User: The target is the phosphocarrier protein HPr from Micrococcales, and the binder is a nanobody.

Target: MLERRVTVAIAEGLHARPAAMFAKLAGEQSAKVTIGKVGGEQVATDSILGVMTLGAGFGDVVLLQADDEGAAEALAVLAEYLATED

Starting nanobody: QVQLVESGGGLVQAGGSLRLSCAASESLSSLYAVGWFRQAPGPEREFVATIHLSSGKTYYRNSVKGRFTISRDNAKNTVYLQMNNMKPEDTAVYYCAAERRGPGAGEDNTLYWGQGTQVTVSS

Computed backbone of the complex, before any changes:
């Protein structure tokens, strides 16, 4: 199990449009990635509705997890998206 | 295009129950997930509950856990939200949302919304 803690730098957080883009990026990865708030439940990242269930806002810390082949690359791509100011 | 029609809203006293229905224009088996969101006076719709249709896995906003239940009836292409022990803060327009997976590699998932149904909880 690889994991990555990321502070969300997206000003609007993971609402409709950012959530759709994040889910698209996640669906392009070979590894399955889950995301959750620290202490919260992990959800699938390749679902727009799944990502929106987090309510993750600007400045929130989220935990990405993956353990499939390609996990390190998938985590890096998704973490970079979340950490990049829009 | 997936069309979603919400029904079952109305006025209920605090502590009461309502069941919302979201009827889809196509088979639930063609959808990835369905969820309920709500909008009180204010700018944003907040998450209430979702169900992933192949796994049956459900997710709830913390403030509704134990009071609300999302479920489905595949034969009727309908997803339900059973709302028990309702509180004034549950007052909102409730929206159904459905997510369809992209049909092939590189095609994006699509999100569809219903028109909403008003739920009012009187104290």
């Amino acid at each position: 199990m690889l994991e990555r803690r990321v502070t969300v730098a997206i000003a609007e957080g993971l609402h409709a449009r950012p959530a759709a883009m994040f889910a698209k990026l996640a669906g392009e990865q070979s590894a399955k990635v889950t995301i959750g708030k620290v202490g919260g439940e992990q959800v699938a990242t390749d679902s727009i509705l799944g990502v929106m269930t987090l309510g993750a806002g600007f400045g929130d810390v989220v935990l990405l997890q993956a353990d499939d082949e390609g996990a390190a690359e998938a985590l890096a791509v998704l973490a970079e998206y979340l950490a990049t100011e829009d | 295009q997936v069309q979603l029609v919400e029904s079952g809203g109305g006025l209920v006293q605090a502590g009461g129950s309502l069941r919302l229905s979201c009827a889809a224009s196509e088979s639930l088996s063609s959808l990835y997930a369905v969820g309920w969101f709500r909008q009180a006076p204010g700018p944003e719709r907040e998450f209430v509950a979702t169900i992933h249709l192949s796994s049956g896995k459900t997710y709830y906003r913390n403030s509704v856990k134990g009071r609300f239940t999302i479920s489905r009836d595949n034969a009727k292409n309908t997803v339900y939200l059973q709302m028990n022990n309702m509180k004034p803060e549950d007052t909102a327009v409730y929206y159904c949302a459905a997510e369809r997976r992209g049909p092939g590699a590189g095609e994006d998932n699509t999100l569809y919304w219903g028109q909403g149904t008003q739920v009012t909880v009187s104290s």

Where is the site?

Reply: It covers the target's loop residues E41 to A44, D46 and S47, and helical residues including A16, K24, E28, I48 to G50, M52 and T53. Numbering is sequential along each chain, with no antibody scheme. Every structure and effect here is predicted, with no binding measurements behind it.

User: In the nanobody, CDR1's Y32 hydrogen-bonds to target D46, A33 grazes target S47 and L49, and CDR2's Y59 rests on target E41 and V43. Are Y32K, A33S and Y59V together neutral for binding?

Reply: Yes, they are predicted to be neutral. K32 forms a salt bridge with target D46, perhaps offsetting the contacts V59 loses.

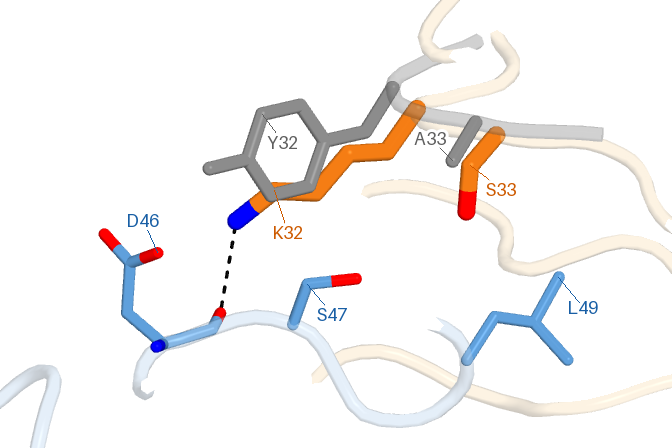
Y32K and A33S near target D46, S47 and L49, with old side chains gray, new ones orange and target residues blue. Only one of the repeated predictions is pictured each time, with dashes for its possible hydrogen bonds; the text goes by what most predictions agree on, which may be fewer bonds.

User: CDR1's V34 skims target L49, and CDR3's D108 forms a salt bridge with target K24. Is the V34F, Y59W, D108N variant a stronger binder?

Reply: No, it is expected to bind about as well. W59 keeps tyrosine's packing and hydrogen-bonds to target E41. N108 loses the salt bridge, which may be dispensable.

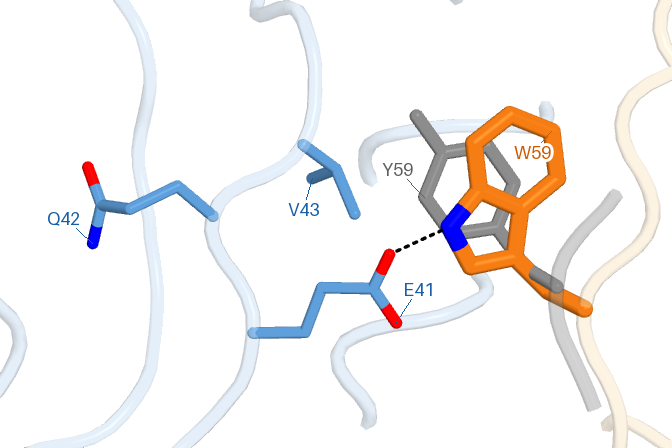
Y59W near target E41, Q42 and V43.

User: CDR1's G35 grazes target L49, and CDR2's H52 grazes target S47 and G50. CDR3's E99 hydrogen-bonds to target S47 and the backbone of I48 and L49. How does G35Q, H52S, E99K compare with the best design so far?

Reply: It falls far short in predicted affinity, with no reliable pose. Glutamate suits the free backbone NH groups at a helix's start and lysine does not, though the other changes may contribute.

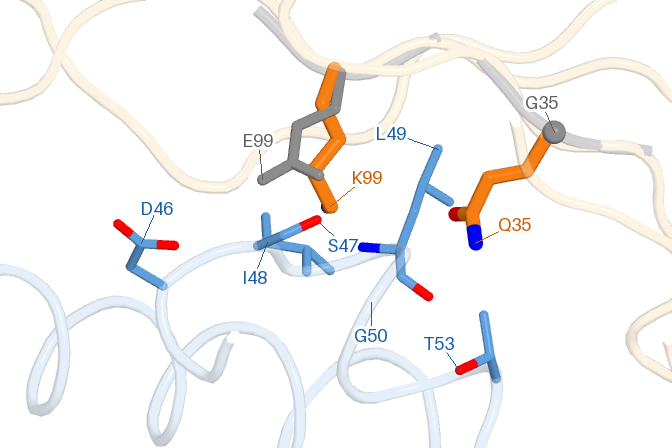
E99K and G35Q, laid onto the earlier pose, near target S47, I48 and L49.

User: CDR3's L111 lies against target L49. Is L111Q a gain or a loss?

Reply: A large predicted loss, leaving the binding position uncertain. A polar amide is probably a poor partner for that leucine.

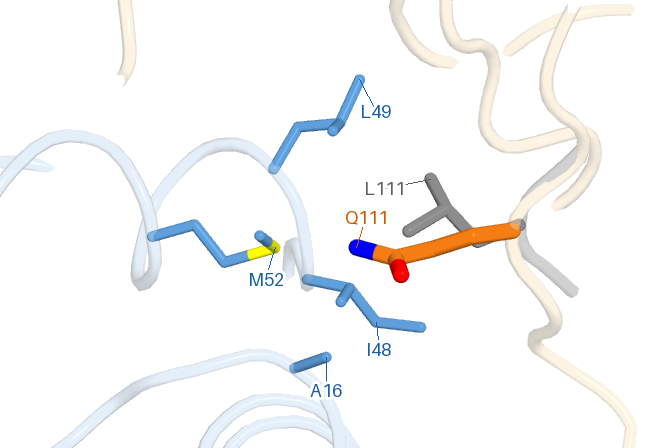
L111Q, laid onto the earlier pose, near target I48, L49 and M52.

User: What is the impact of D108G with L111Y, at those contacts with target K24 and L49?

Reply: Negligible, the prediction suggests. Y111 settles against target A16 and I48, and the nanobody's A97 meets target L49. The ring apparently preserves the nonpolar contact.

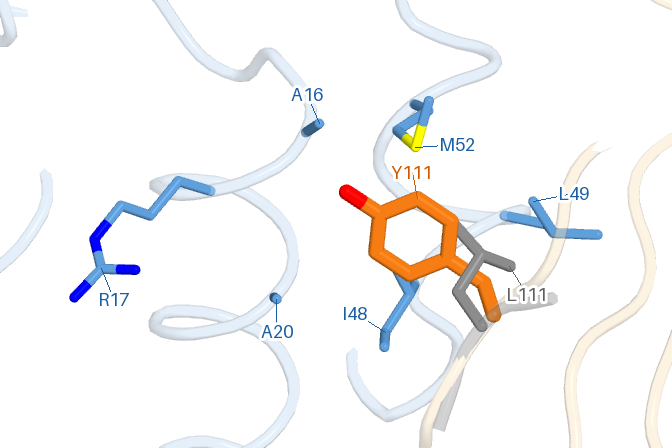
L111Y near target A16, I48 and L49.

User: CDR3's T110 has no steady target contact. Is T110I neutral when paired with L111Y, next to target L49?

Reply: No, the pair is predicted to be detrimental and yields no dependable pose. Y111 is tolerated in the previous variant, so suspicion falls on T110I, but contacts don't explain why.

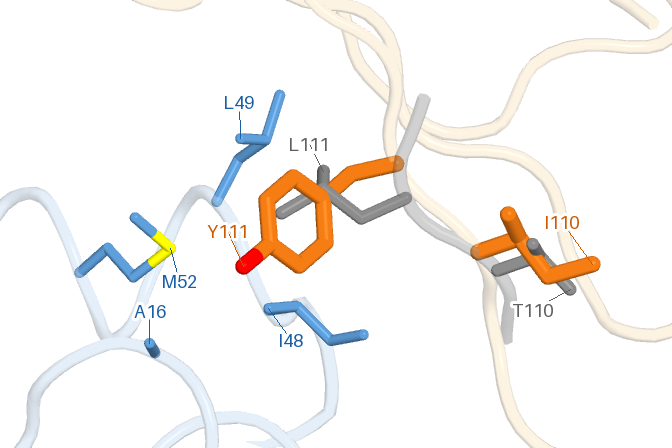
L111Y and T110I near target I48, L49 and M52.

User: G35 and CDR3's A97 both lightly touch target L49. Is the G35W, A97F variant stronger?

Reply: No, it is modelled as far weaker, without a convincing pose. Two large rings probably crowd the space that leucine needs.

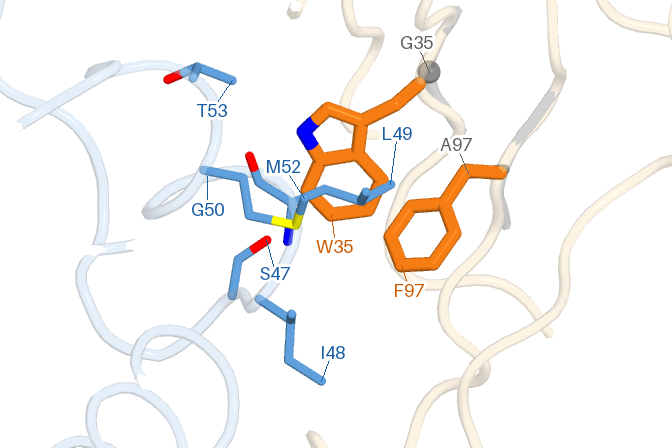
G35W and A97F, laid onto the earlier pose, near target L49 and M52.

User: CDR3's N109 hydrogen-bonds to target D46's backbone and touches I48. How does Y32F, N109D, L111Y compare?

Reply: It falls well short computationally, with no clear pose. Aspartate lacks asparagine's hydrogen-bond donor and brings negative charge near target D46. That is a plausible cause, though F32 also loses a hydroxyl.

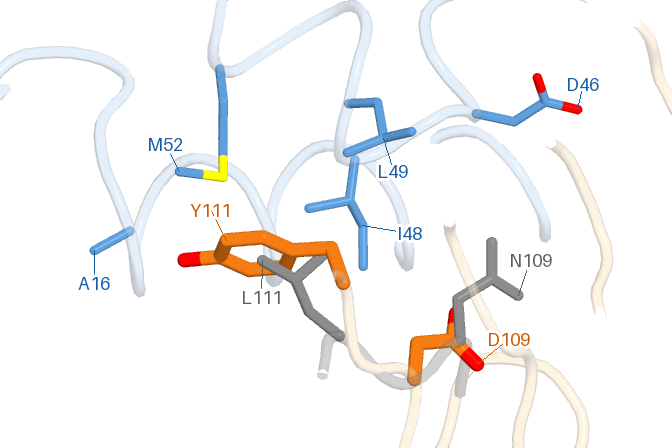
L111Y and N109D near target D46, I48 and L49.

User: CDR3's A105 has no steady contact, while Y32 and D108 reach target D46 and K24. Is Y32T, A105L, D108G a gain or a loss?

Reply: Seemingly a wash in predicted binding. Neither T32 nor L105 engages the target and G108 only brushes it, so both lost bonds look expendable.

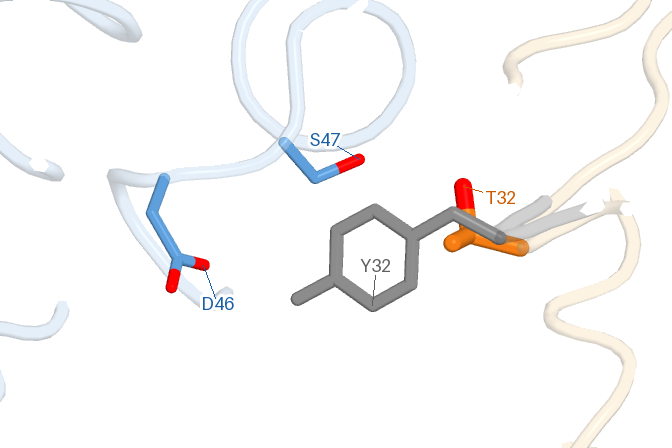
Y32T near target D46 and S47.

User: What does Y32I do alone, replacing the tyrosine on target D46 and S47?

Reply: Most likely very little to predicted affinity. I32 only skims target S47, so the tyrosine's hydrogen bond appears optional. The starting nanobody remains the best design so far.

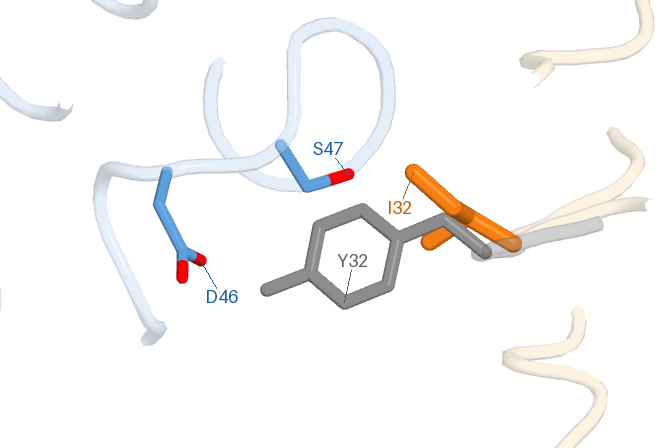
Y32I near target D46 and S47.

User: H52 grazes target S47 and G50, and D108 pairs with target K24. Is H52F with D108G neutral?

Reply: No, it is predicted to be beneficial, and both changes carry forward. F52 lies on target G50, whose missing side chain leaves room for a ring, and the nanobody's T50 and Y59 gain contacts with target T53. H52F is the likelier contributor, since earlier D108G variants show no gain, but it isn't isolated.

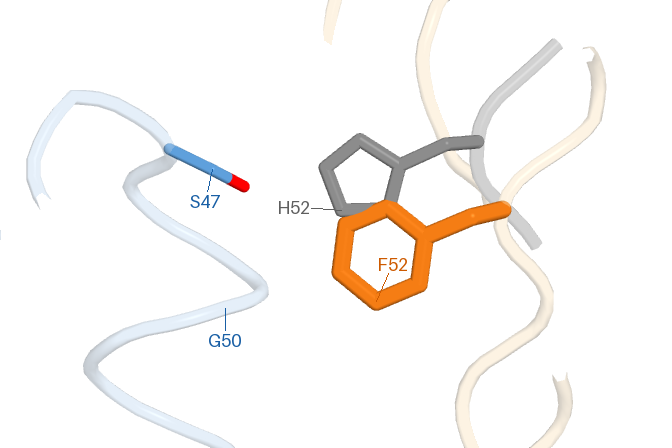
H52F near target S47 and G50.

User: E99 holds target S47 through L49, and CDR3's G106 brushes target E28. Is E99P, G106R stronger?

Reply: No, its computed binding is much weaker, with no settled pose. Proline cannot make glutamate's hydrogen bonds and may distort the loop, although R106 could share the blame.

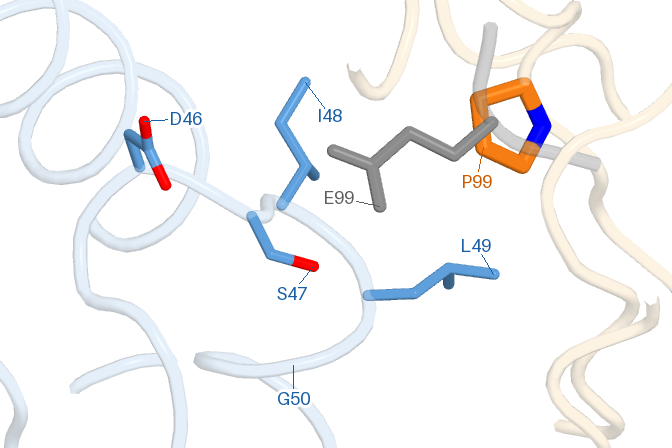
E99P near target S47, I48 and L49.

User: Y32 now rests on target S47, and G35 skims target L49. How does Y32S, G35L compare?

Reply: It trails far behind in the prediction, and its placement is uncertain. Position 32 tolerates several replacements, so crowding by L35 is the likelier problem.

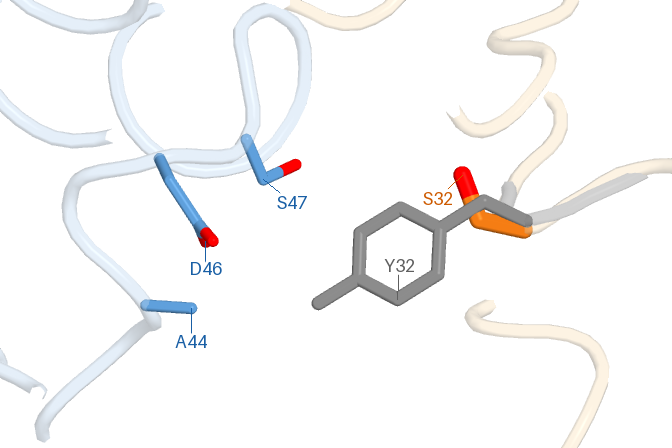
Y32S, laid onto the earlier pose, near target D46 and S47.

User: F52 covers target G50, and L111 touches target I48 and L49. Is Y32T, F52N, L111S a gain or a loss?

Reply: A large modelled loss. T32 and N52 lose steady contact, S111 barely reaches target I48, and the salt bridge from the nanobody's R101 to target D46 disappears. Removing two hydrophobic side chains probably accounts for much of it.

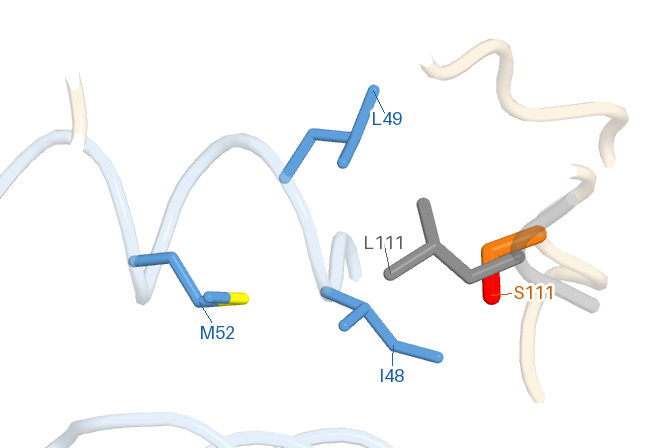
L111S near target I48, L49 and M52.

User: A33 now rests on target L49, G106 brushes target E28, and L111 meets target I48 and L49. What is the impact of A33T, G106D, L111Y?

Reply: Positive, by the prediction, and all three carry forward. T33 and Y111 keep those contacts, while D106 grazes target K24. The nanobody's F52 spreads onto target V43 and A44, and its A97 meets target L49. The fit may be snugger, but no single change can be credited.

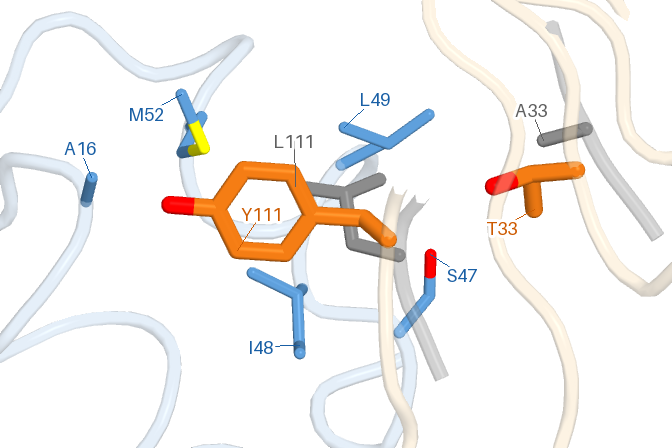
L111Y and A33T near target S47, I48 and L49.

User: T33 touches target L49, and CDR2's T50 now only grazes target L49 and T53. Is T33L with T50E neutral?

Reply: No, it is predicted to be severely detrimental, with no trustworthy pose. Burying a charge beside target L49 is probably costly, and L33 may add crowding.

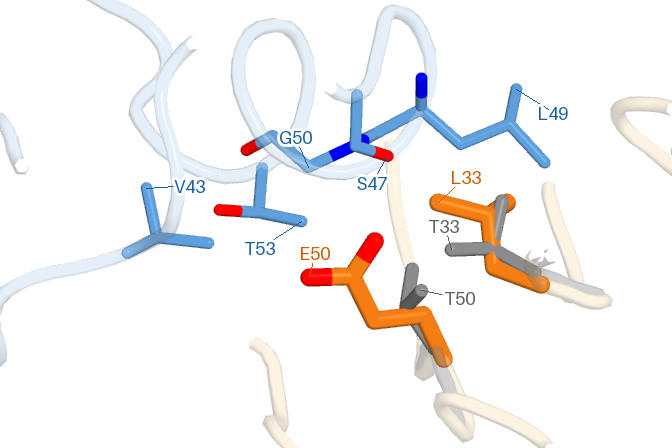
T50E and T33L, laid onto the earlier pose, near target L49, G50 and T53.

User: Y32 again bonds to target D46, F52 covers target V43, A44, S47 and G50, and A105 skims target E28. Is Y32N, F52H, A105G stronger?

Reply: No, it is expected to be far weaker. H52 and G105 make no steady contact, N32 makes little, and the nanobody's R101 loses its salt bridge. The more polar histidine likely covers this patch less well than phenylalanine.

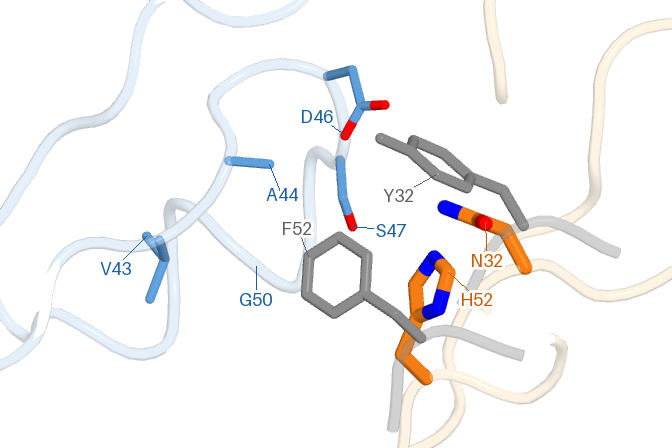
F52H and Y32N near target V43, D46, S47 and G50.

User: T50 lightly touches target L49 and T53. How does T50L compare?

Reply: It outperforms the best design so far in predicted affinity and carries forward. L50 packs against both residues, and framework W113 reaches target M52, though T33 loses its packing. The longer nonpolar side chain seems to fill a gap.

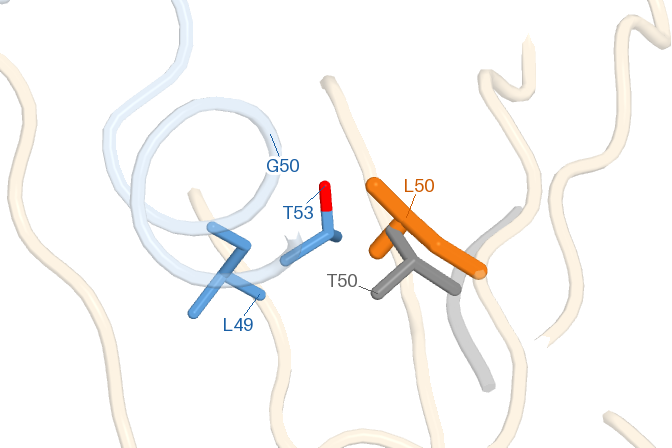
T50L near target L49, G50 and T53.

User: Y59 lies along target E41, Q42 and V43, hydrogen-bonding to Q42's backbone. Is Y59Q a gain or a loss?

Reply: A predicted loss. Q59 keeps the hydrogen bond but no longer packs against target Q42, suggesting that the ring's broad surface matters here.

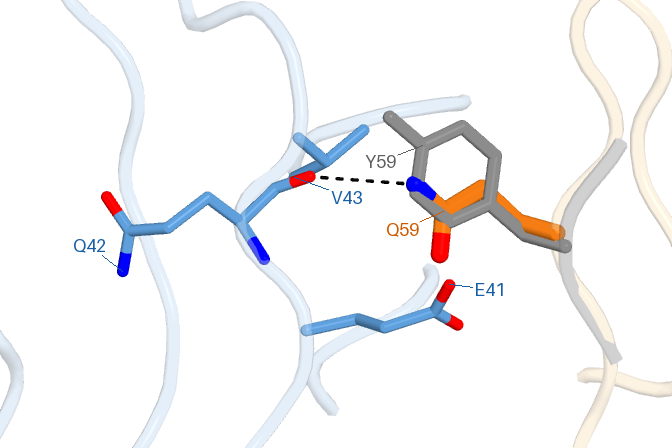
Y59Q near target E41, Q42 and V43.

User: Which design is best overall?

Reply: The one carrying A33T, T50L, H52F, G106D, D108G and L111Y. It has a confidently modelled interface and is predicted to bind far better than the start.

Final nanobody: QVQLVESGGGLVQAGGSLRLSCAASESLSSLYTVGWFRQAPGPEREFVALIFLSSGKTYYRNSVKGRFTISRDNAKNTVYLQMNNMKPEDTAVYYCAAERRGPGADEGNTYYWGQGTQVTVSS

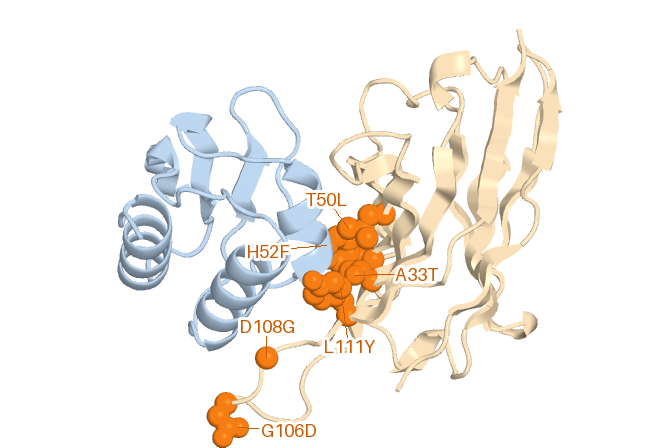
The final complex, target pale blue and binder pale orange, with side chains that differ from the start as orange spheres.

User: What does this target want from a binder?

Reply: The predictions favor hydrophobic cover for target I48, L49, M52 and T53, supplied by the nanobody's L50, A97 and leucine or tyrosine at 111, alongside framework F37, F47 and W113. They also favor aromatic rings at binder positions 52 and 59, against the target's V43 loop.

The favored polar anchors are the binder's E99 at the start of the target helix, and its N109 and R101 at target D46. The evidence is indirect, since E99 and N109 change only alongside other residues and R101 never changes. Binder positions 32 and 108 look more forgiving.

The predictions argue against bulk at binder position 35 or 97, small or flexible polar side chains at 52 and 111, negative charge at 50 or 109, and giving up E99.